User: The target is the serine-protein kinase RsbW from Eubacteriales: MDGNITYDNVALILPMKREYVSTARLTASSVANRIGFNIDEIEDIKVAVAEVCNIILSKVTNGADQYRVCFDIQGNTLRITFTGENIPFDCFKDSLENEYGLYIMKALMDSVELCNNDDSIVMTKKIGE
The starting design is a 63-residue minibinder: QSEELKEKIVEAIKELFKKLKEKFKDQPRTEKNPLEREKMLRALARDALNKLVQEDKEERANQ

Here is the predicted structure of the unmutated complex.
């Protein structure tokens, strides 16, 4: 019996190709709409997701061929996690902190965590007032 | 002080994106429209970042 928190997840495994960024963006739009985010919040989420995808595609040069995007739904909160085998998020963490893309993510999402527990980028957004 | 600059940059980008949303509020929200808005946001964010960093550097030089 879940309490009064809805738990759902949607996961993507995407090739390291720019043509699949739209898949992540559209999935984010669909998931955010189901949660009840308004049009402006959905736009924020889509832009932030696309920005992270673009960062991964630009920074990862070691031959990794795919990455994962996980959308976790916890009541009014959407948690988006970017991971992947052989993706060295920790190696470019410091360069990300000086990138305008990180500032875009922080401006659009409620939180952004880089390599907090694992090699990952984690963003959250709560349905706002 | 570095934390203050980061906060100023984040707020500037929030304002720019708010203005961008207002500029495109009458356009259909299609895949092409999000890509154009993203490009414009990135350009504006780069300009805002460069300007705020330069202003902070000049303020520190005057102290």
């Amino acid at each position: 019996m879940d309490g009064n928190i809805t738990y759902d997840n949607v996961a993507l495994i995407l090739p390291m190709k720019r043509e699949y960024v739209s898949t992540a963006r559209l999935t984010a739009s669909s998931v955010a709409n189901r949660i009840g985010f308004n049009i402006d919040e959905i736009e924020d989420i889509k832009v932030a997701v696309a920005e992270v995808c673009n960062i991964i595609l630009s920074k990862v040069t070691n031959g990794a061929d795919q990455y994962r995007v996980c959308f976790d739904i916890q009541g009014n909160t959407l948690r988006i996690t970017f991971t992947g085998e052989n993706i060295p998020f920790d190696c470019f963490k410091d360069s990300l902190e000086n990138e305008y893309g990180l500032y875009i993510m922080k401006a659009l999402m409620d939180s952004v965590e880089l390599c907090n527990n694992d090699d990952s980028i984690v963003m959250t957004k709560k349905i706002g007032e | 002080q570095s934390e203050e600059l980061k906060e100023k940059i984040v707020e500037a980008i929030k304002e720019l994106f708010k203005k961008l949303k207002e500029k495109f509020k009458d356009q259909p929200r299609t895949e092409k429209n999000p890509l154009e808005r993203e490009k414009m946001l990135r350009a504006l964010a780069r300009d805002a970042l460069n300007k705020l960093v330069q202003e902070d550097k000049e303020e520190r030089a005057n102290q």
Where does it sit?

Reply: Its two helices and their connecting loop lie against a mostly helical site. The target offers an acidic stretch, including Asp40, Glu43, Asp44 and Glu51, and a more hydrophobic one formed by Tyr100, Tyr103, Ile104, Ala107 and Leu108. All structures and binding effects here are computed, not measured.

User: What does F17I do to the starting design?

Reply: Binder Phe17, in helix 1, lies against target Glu43, Asp44, Val47 and Leu108. The mutation is expected to enhance affinity greatly, and this variant becomes the baseline. Ile17 keeps the Leu108 contact but leaves the other three, so a compact aliphatic group probably fits better than a ring pressed against acidic side chains.

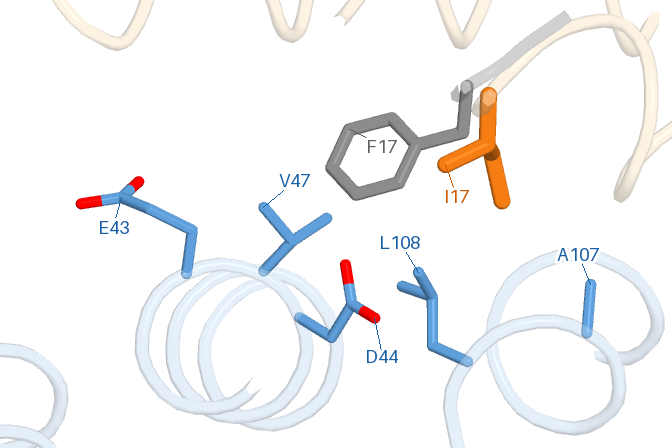
F17I, with the old side chain gray, the new one orange, and target Glu43, Asp44, Val47, Ala107 and Leu108 blue. Here and below, any dashes link polar atoms that lie close in one sampled model; the text counts only contacts that most of the models share.

User: What about A45D, in helix 2?

Reply: Ala45 touches target Tyr100 and Ile104. The calculation strongly disfavors the variant, so alanine stays. No reliable pose emerges, plausibly because a charged group is costly to bury against these hydrophobic residues.

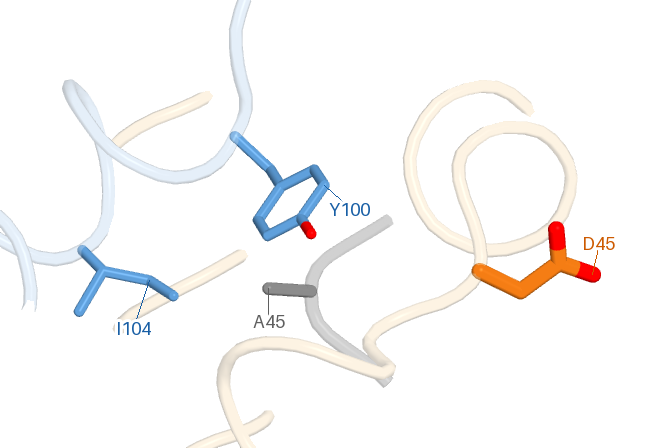
A45D laid onto the baseline's pose, with target Tyr100 and Ile104.

User: And M40V?

Reply: Binder Met40, in helix 2, makes no consistent contact with the target. Predicted binding is essentially unchanged, and methionine is kept. Valine makes no lasting contact either, and the loss of one between binder Glu31 and target Leu26 appears to matter little.

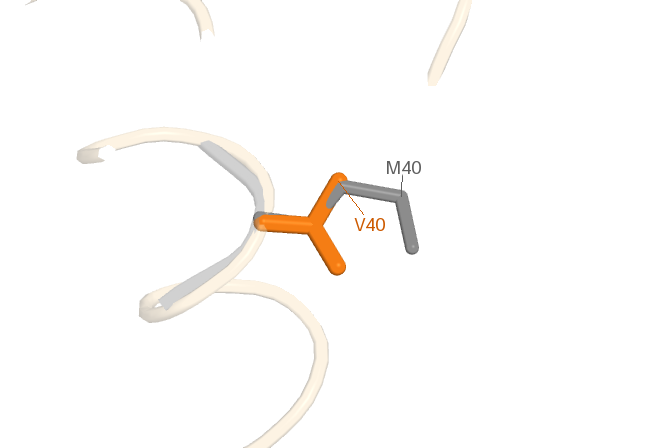
M40V, with no target residue near enough to be drawn.

User: How does R29I/R42L fare?

Reply: Arg29, in the binder's loop, touches target Ile39 and forms a salt bridge with Asp40. Arg42, in helix 2, pairs with target Glu51 and rests against Tyr100. This variant is a far poorer predicted binder and is dropped. It cannot be placed with confidence. Removing positive charge opposite an acidic surface may be responsible, but the variant does not separate the two mutations.

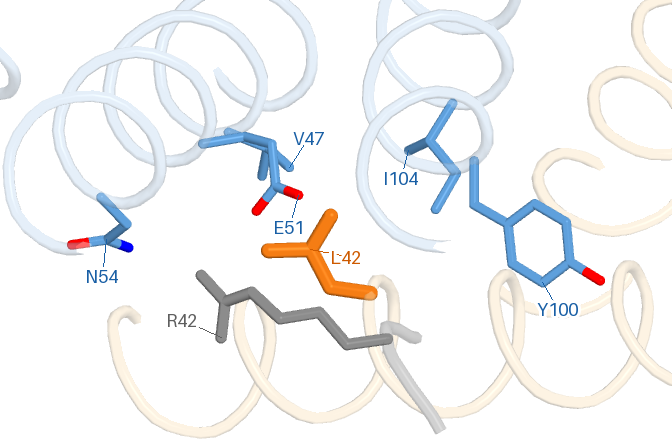
R42L, with target Val47, Glu51, Asn54, Tyr100 and Ile104.

User: What happens with E38W?

Reply: Glu38, in helix 2, forms a salt bridge with target Arg25 and touches Val47. The mutation is expected to reduce affinity, so the baseline stands. Tryptophan reaches target Val47, Ala50 and Asn54, but that packing apparently fails to make up for the lost charge pair.

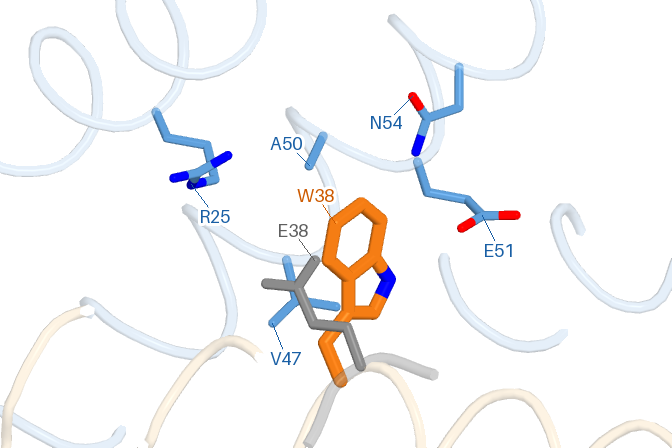
E38W, with target Arg25, Val47, Ala50, Glu51 and Asn54.

User: And K6F, in helix 1?

Reply: Lys6 pairs with target Glu97 and lies along Tyr103. Phenylalanine is heavily disfavored by the calculation and is not retained. It touches target Tyr103 and Lys106, without the salt bridge. Elsewhere, binder Lys21 gains contact with target Asp40, and binder Ala45 loses target Tyr100. A rigid, nonpolar ring may suit this charged neighborhood poorly, though the contacts do not fully explain so large an effect.

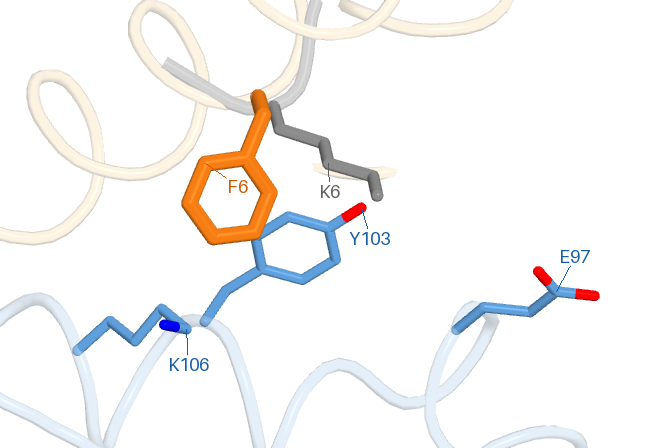
K6F, with target Glu97, Tyr103 and Lys106.

User: What does K14Y/K21N do?

Reply: Both sit in helix 1, where Lys14 touches target Ala107 and Lys21 forms a salt bridge with target Asp44. Together the mutations are expected to reduce affinity sharply, so both lysines stay. There is no dependable pose to inspect. Losing the charge pair could matter, as could tyrosine's bulk, and neither can be singled out.

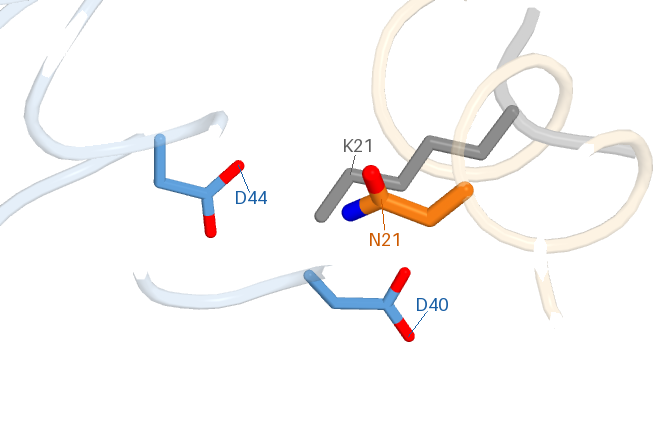
K21N, with target Asp40 and Asp44.

User: How about R29L/L49H?

Reply: Arg29 engages target Ile39 and Asp40, while Leu49, in helix 2, meets target Glu99, Tyr100 and Tyr103. The result is a poorer predicted binder, leaving the baseline in place. Leu29 touches target Glu43 but offers no charge, and His49 keeps only the tyrosines. Binder Glu31 also loses target Leu26 and its salt bridge with Lys46. Either mutation could contribute.

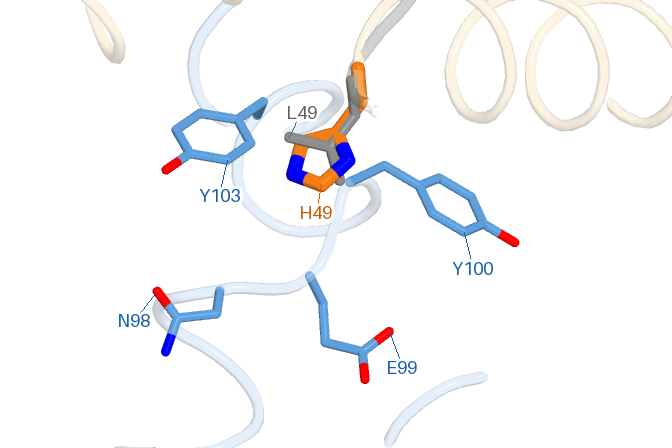
L49H, with target Asn98, Glu99, Tyr100 and Tyr103.

User: And Q1M/L49F?

Reply: Gln1, at the binder's N-terminus, has no stable target contact, and Leu49 meets Glu99 and the two tyrosines as before. The calculation favors this variant, and both mutations enter the baseline. Phe49 keeps leucine's partners and adds target Asn98, whereas Met1 only grazes target Glu97, Asn98 and Tyr103. Binder Val10 gains target Tyr103, while binder Glu31, Leu41 and Ala45 lose target Leu26, Ile104 and Tyr100, respectively. Broader packing by the ring is a plausible explanation, although Met1 may share the credit.

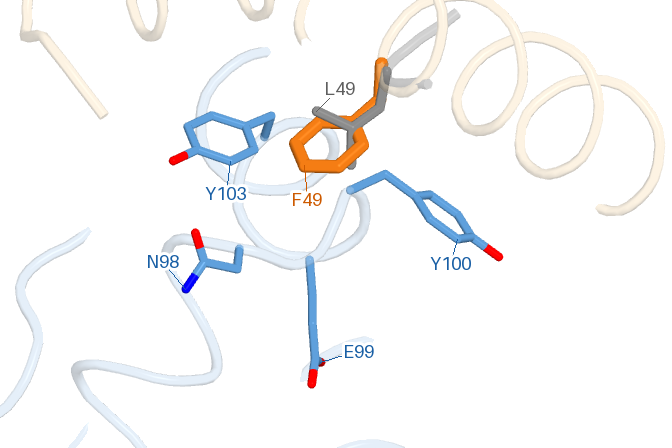
L49F, with target Asn98, Glu99, Tyr100 and Tyr103.

User: What does F49H do on its own?

Reply: Phe49 covers target Asn98, Glu99, Tyr100 and Tyr103. Histidine is expected to reduce affinity, so phenylalanine remains. His49 contacts just the tyrosines, suggesting that this patch prefers a larger, more hydrophobic ring.

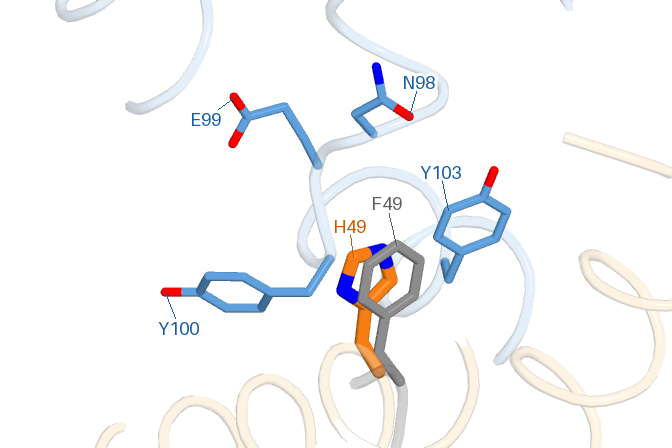
F49H, with target Asn98, Glu99, Tyr100 and Tyr103.

User: What about P34F?

Reply: Pro34, early in helix 2, has no lasting contact with the target. The variant is a better predicted binder and becomes the baseline. Phe34 settles against target Glu43, Lys46 and Val47, and binder Arg37 gains a salt bridge with Glu43. The ring probably extends the interface by covering the valine and the hydrocarbon portions of the charged side chains. Replacing proline may also help the helix.

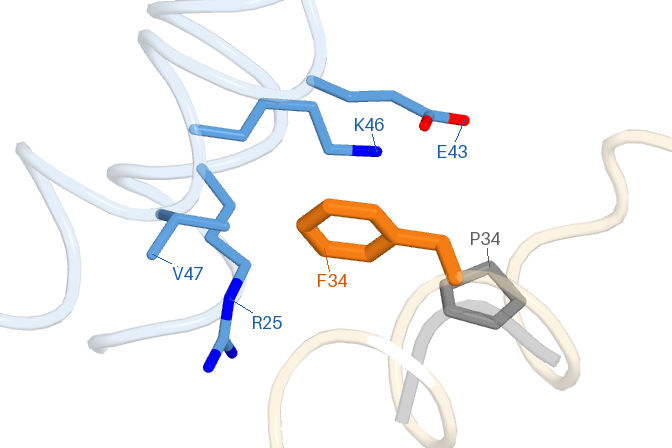
P34F, with target Arg25, Glu43, Lys46 and Val47.

User: How does K6Q compare with that baseline?

Reply: Lys6 still pairs with target Glu97 and touches Tyr103. The calculation rates the two about equally, and lysine stays. Gln6 keeps Tyr103 and hydrogen-bonds to target Lys106, while binder Arg42 gains contact with target Tyr100. The salt bridge thus seems replaceable, and phenylalanine's penalty more likely reflects its shape or lack of polarity.

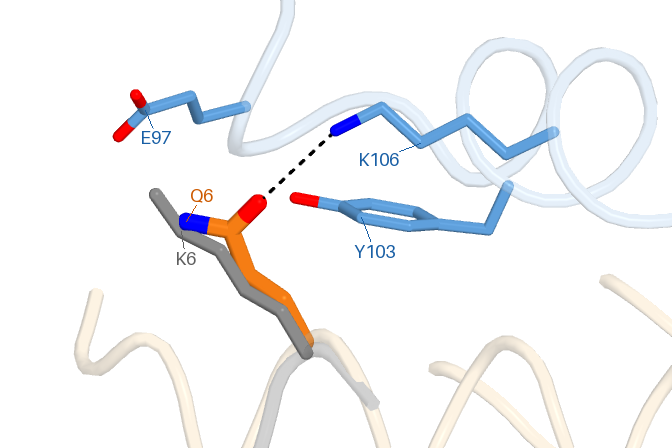
K6Q, with target Glu97, Tyr103 and Lys106.

User: And R42E?

Reply: In this baseline, Arg42 forms a salt bridge with target Glu51. Reversing the charge leaves predicted affinity about the same, and the mutation is not adopted. Glu42 sits near the like-charged Glu51 but hydrogen-bonds to target Tyr100. That bond may compensate, or the original pair may contribute little.

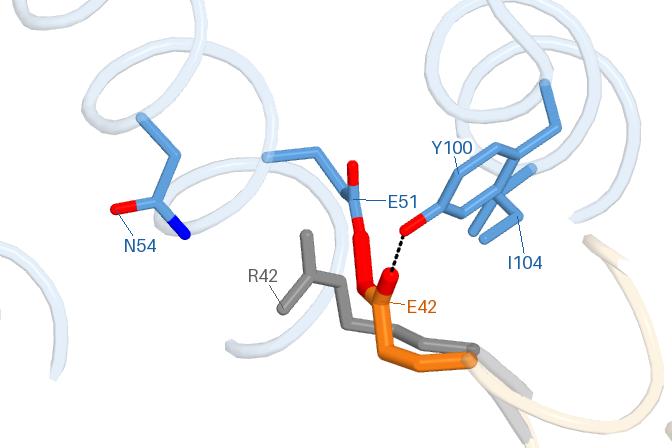
R42E, with target Glu51, Asn54, Tyr100 and Ile104.

User: What about R42I?

Reply: This replaces the same partner of Glu51 with a nonpolar residue. No appreciable change in affinity is expected, so arginine is retained. Ile42 only brushes target Glu51, Tyr100 and Ile104, which suggests the salt bridge is dispensable. It also points toward position 29 in R29I/R42L, although leucine at 42 is not tested alone.

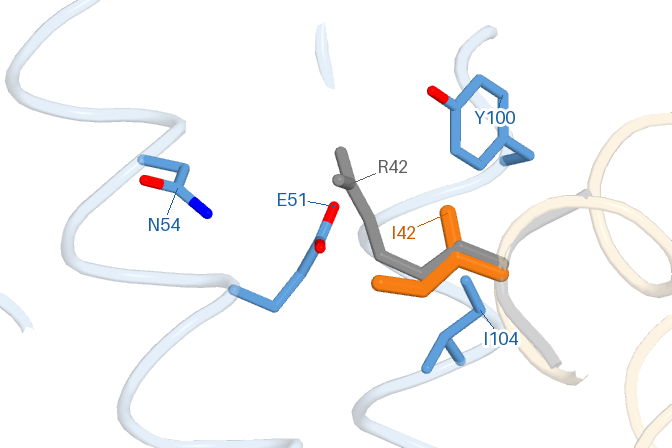
R42I, with target Glu51, Asn54, Tyr100 and Ile104.

User: How does M1L/R29V fare?

Reply: Met1 lightly contacts target Glu97, Asn98 and Tyr103. Arg29 now lies against target Ile39 and Glu43, with salt bridges to Asp40 and Glu43. The variant is disfavored by the calculation and set aside. Leu1 rests on Tyr103, while Val29 scarcely reaches Ile39. Binder Glu31 switches its salt bridge from target Lys46 to Arg25, which loses its pairing with binder Glu38 and gains contact with binder Phe34. Losing the loop's positive charge is a likely cause, though it is not isolated.

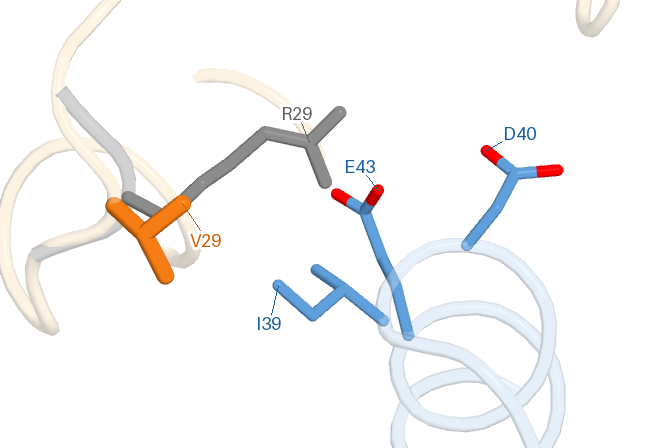
R29V, with target Ile39, Asp40 and Glu43.

User: And F34H?

Reply: Phe34 contacts target Glu43, Lys46 and Val47. Histidine gives a comparable predicted binder, and the baseline is unchanged. His34 keeps Glu43 and Lys46 but loses Val47, while binder Arg42 gains target Tyr100. Covering the valine therefore seems unnecessary, and having a ring here, or simply lacking proline, may matter more.

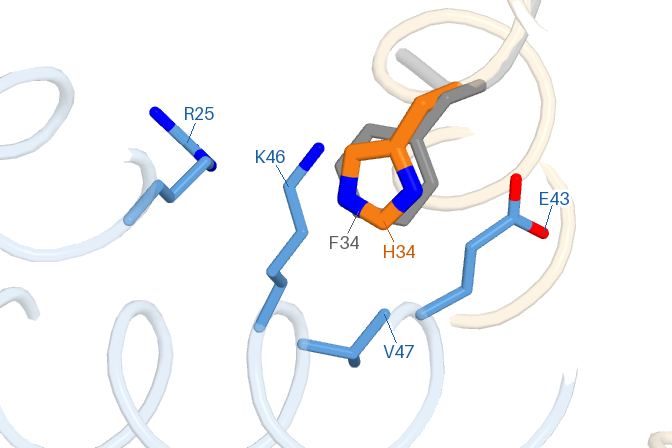
F34H, with target Arg25, Glu43, Lys46 and Val47.

User: Which design ranks best overall?

Reply: Q1M/F17I/P34F/L49F, a far better predicted binder than the start, with a confidently modelled interface. Its sequence is: MSEELKEKIVEAIKELIKKLKEKFKDQPRTEKNFLEREKMLRALARDAFNKLVQEDKEERANQ

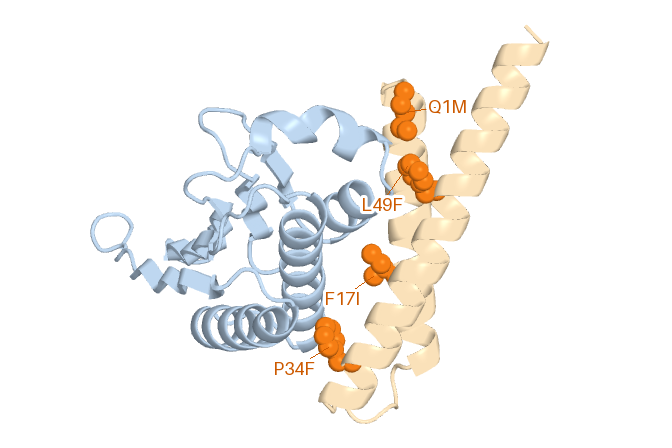
The whole final complex, with the target pale blue, the binder pale orange and the side chains that differ from the start as orange spheres.

User: What does this target want from a binder?

Reply: The predictions favor well-fitted hydrophobic packing on the target's Tyr100 to Leu108 stretch. On the binder, that means compact isoleucine rather than phenylalanine at 17, small alanine rather than aspartate at 45, and phenylalanine rather than histidine at 49. Binder Ile9, Val10 and Ile13 also line this face, though they are not varied. At 34, phenylalanine is favored over proline, and histidine serves about as well.

Around that core, the calculation prefers binder Glu38, opposite target Arg25, to tryptophan. It also favors keeping binder Arg29 near target Asp40 and Glu43, and binder Lys14 and Lys21 near target Ala107 and Asp44, although that evidence comes only from paired mutations. Position 6 accepts a flexible polar residue, lysine or glutamine, while 40 and 42 tolerate the single mutations tried. The predictions argue against burying charge in the hydrophobic patch and against trading polar side chains for nonpolar bulk at 6, 38 and probably 29.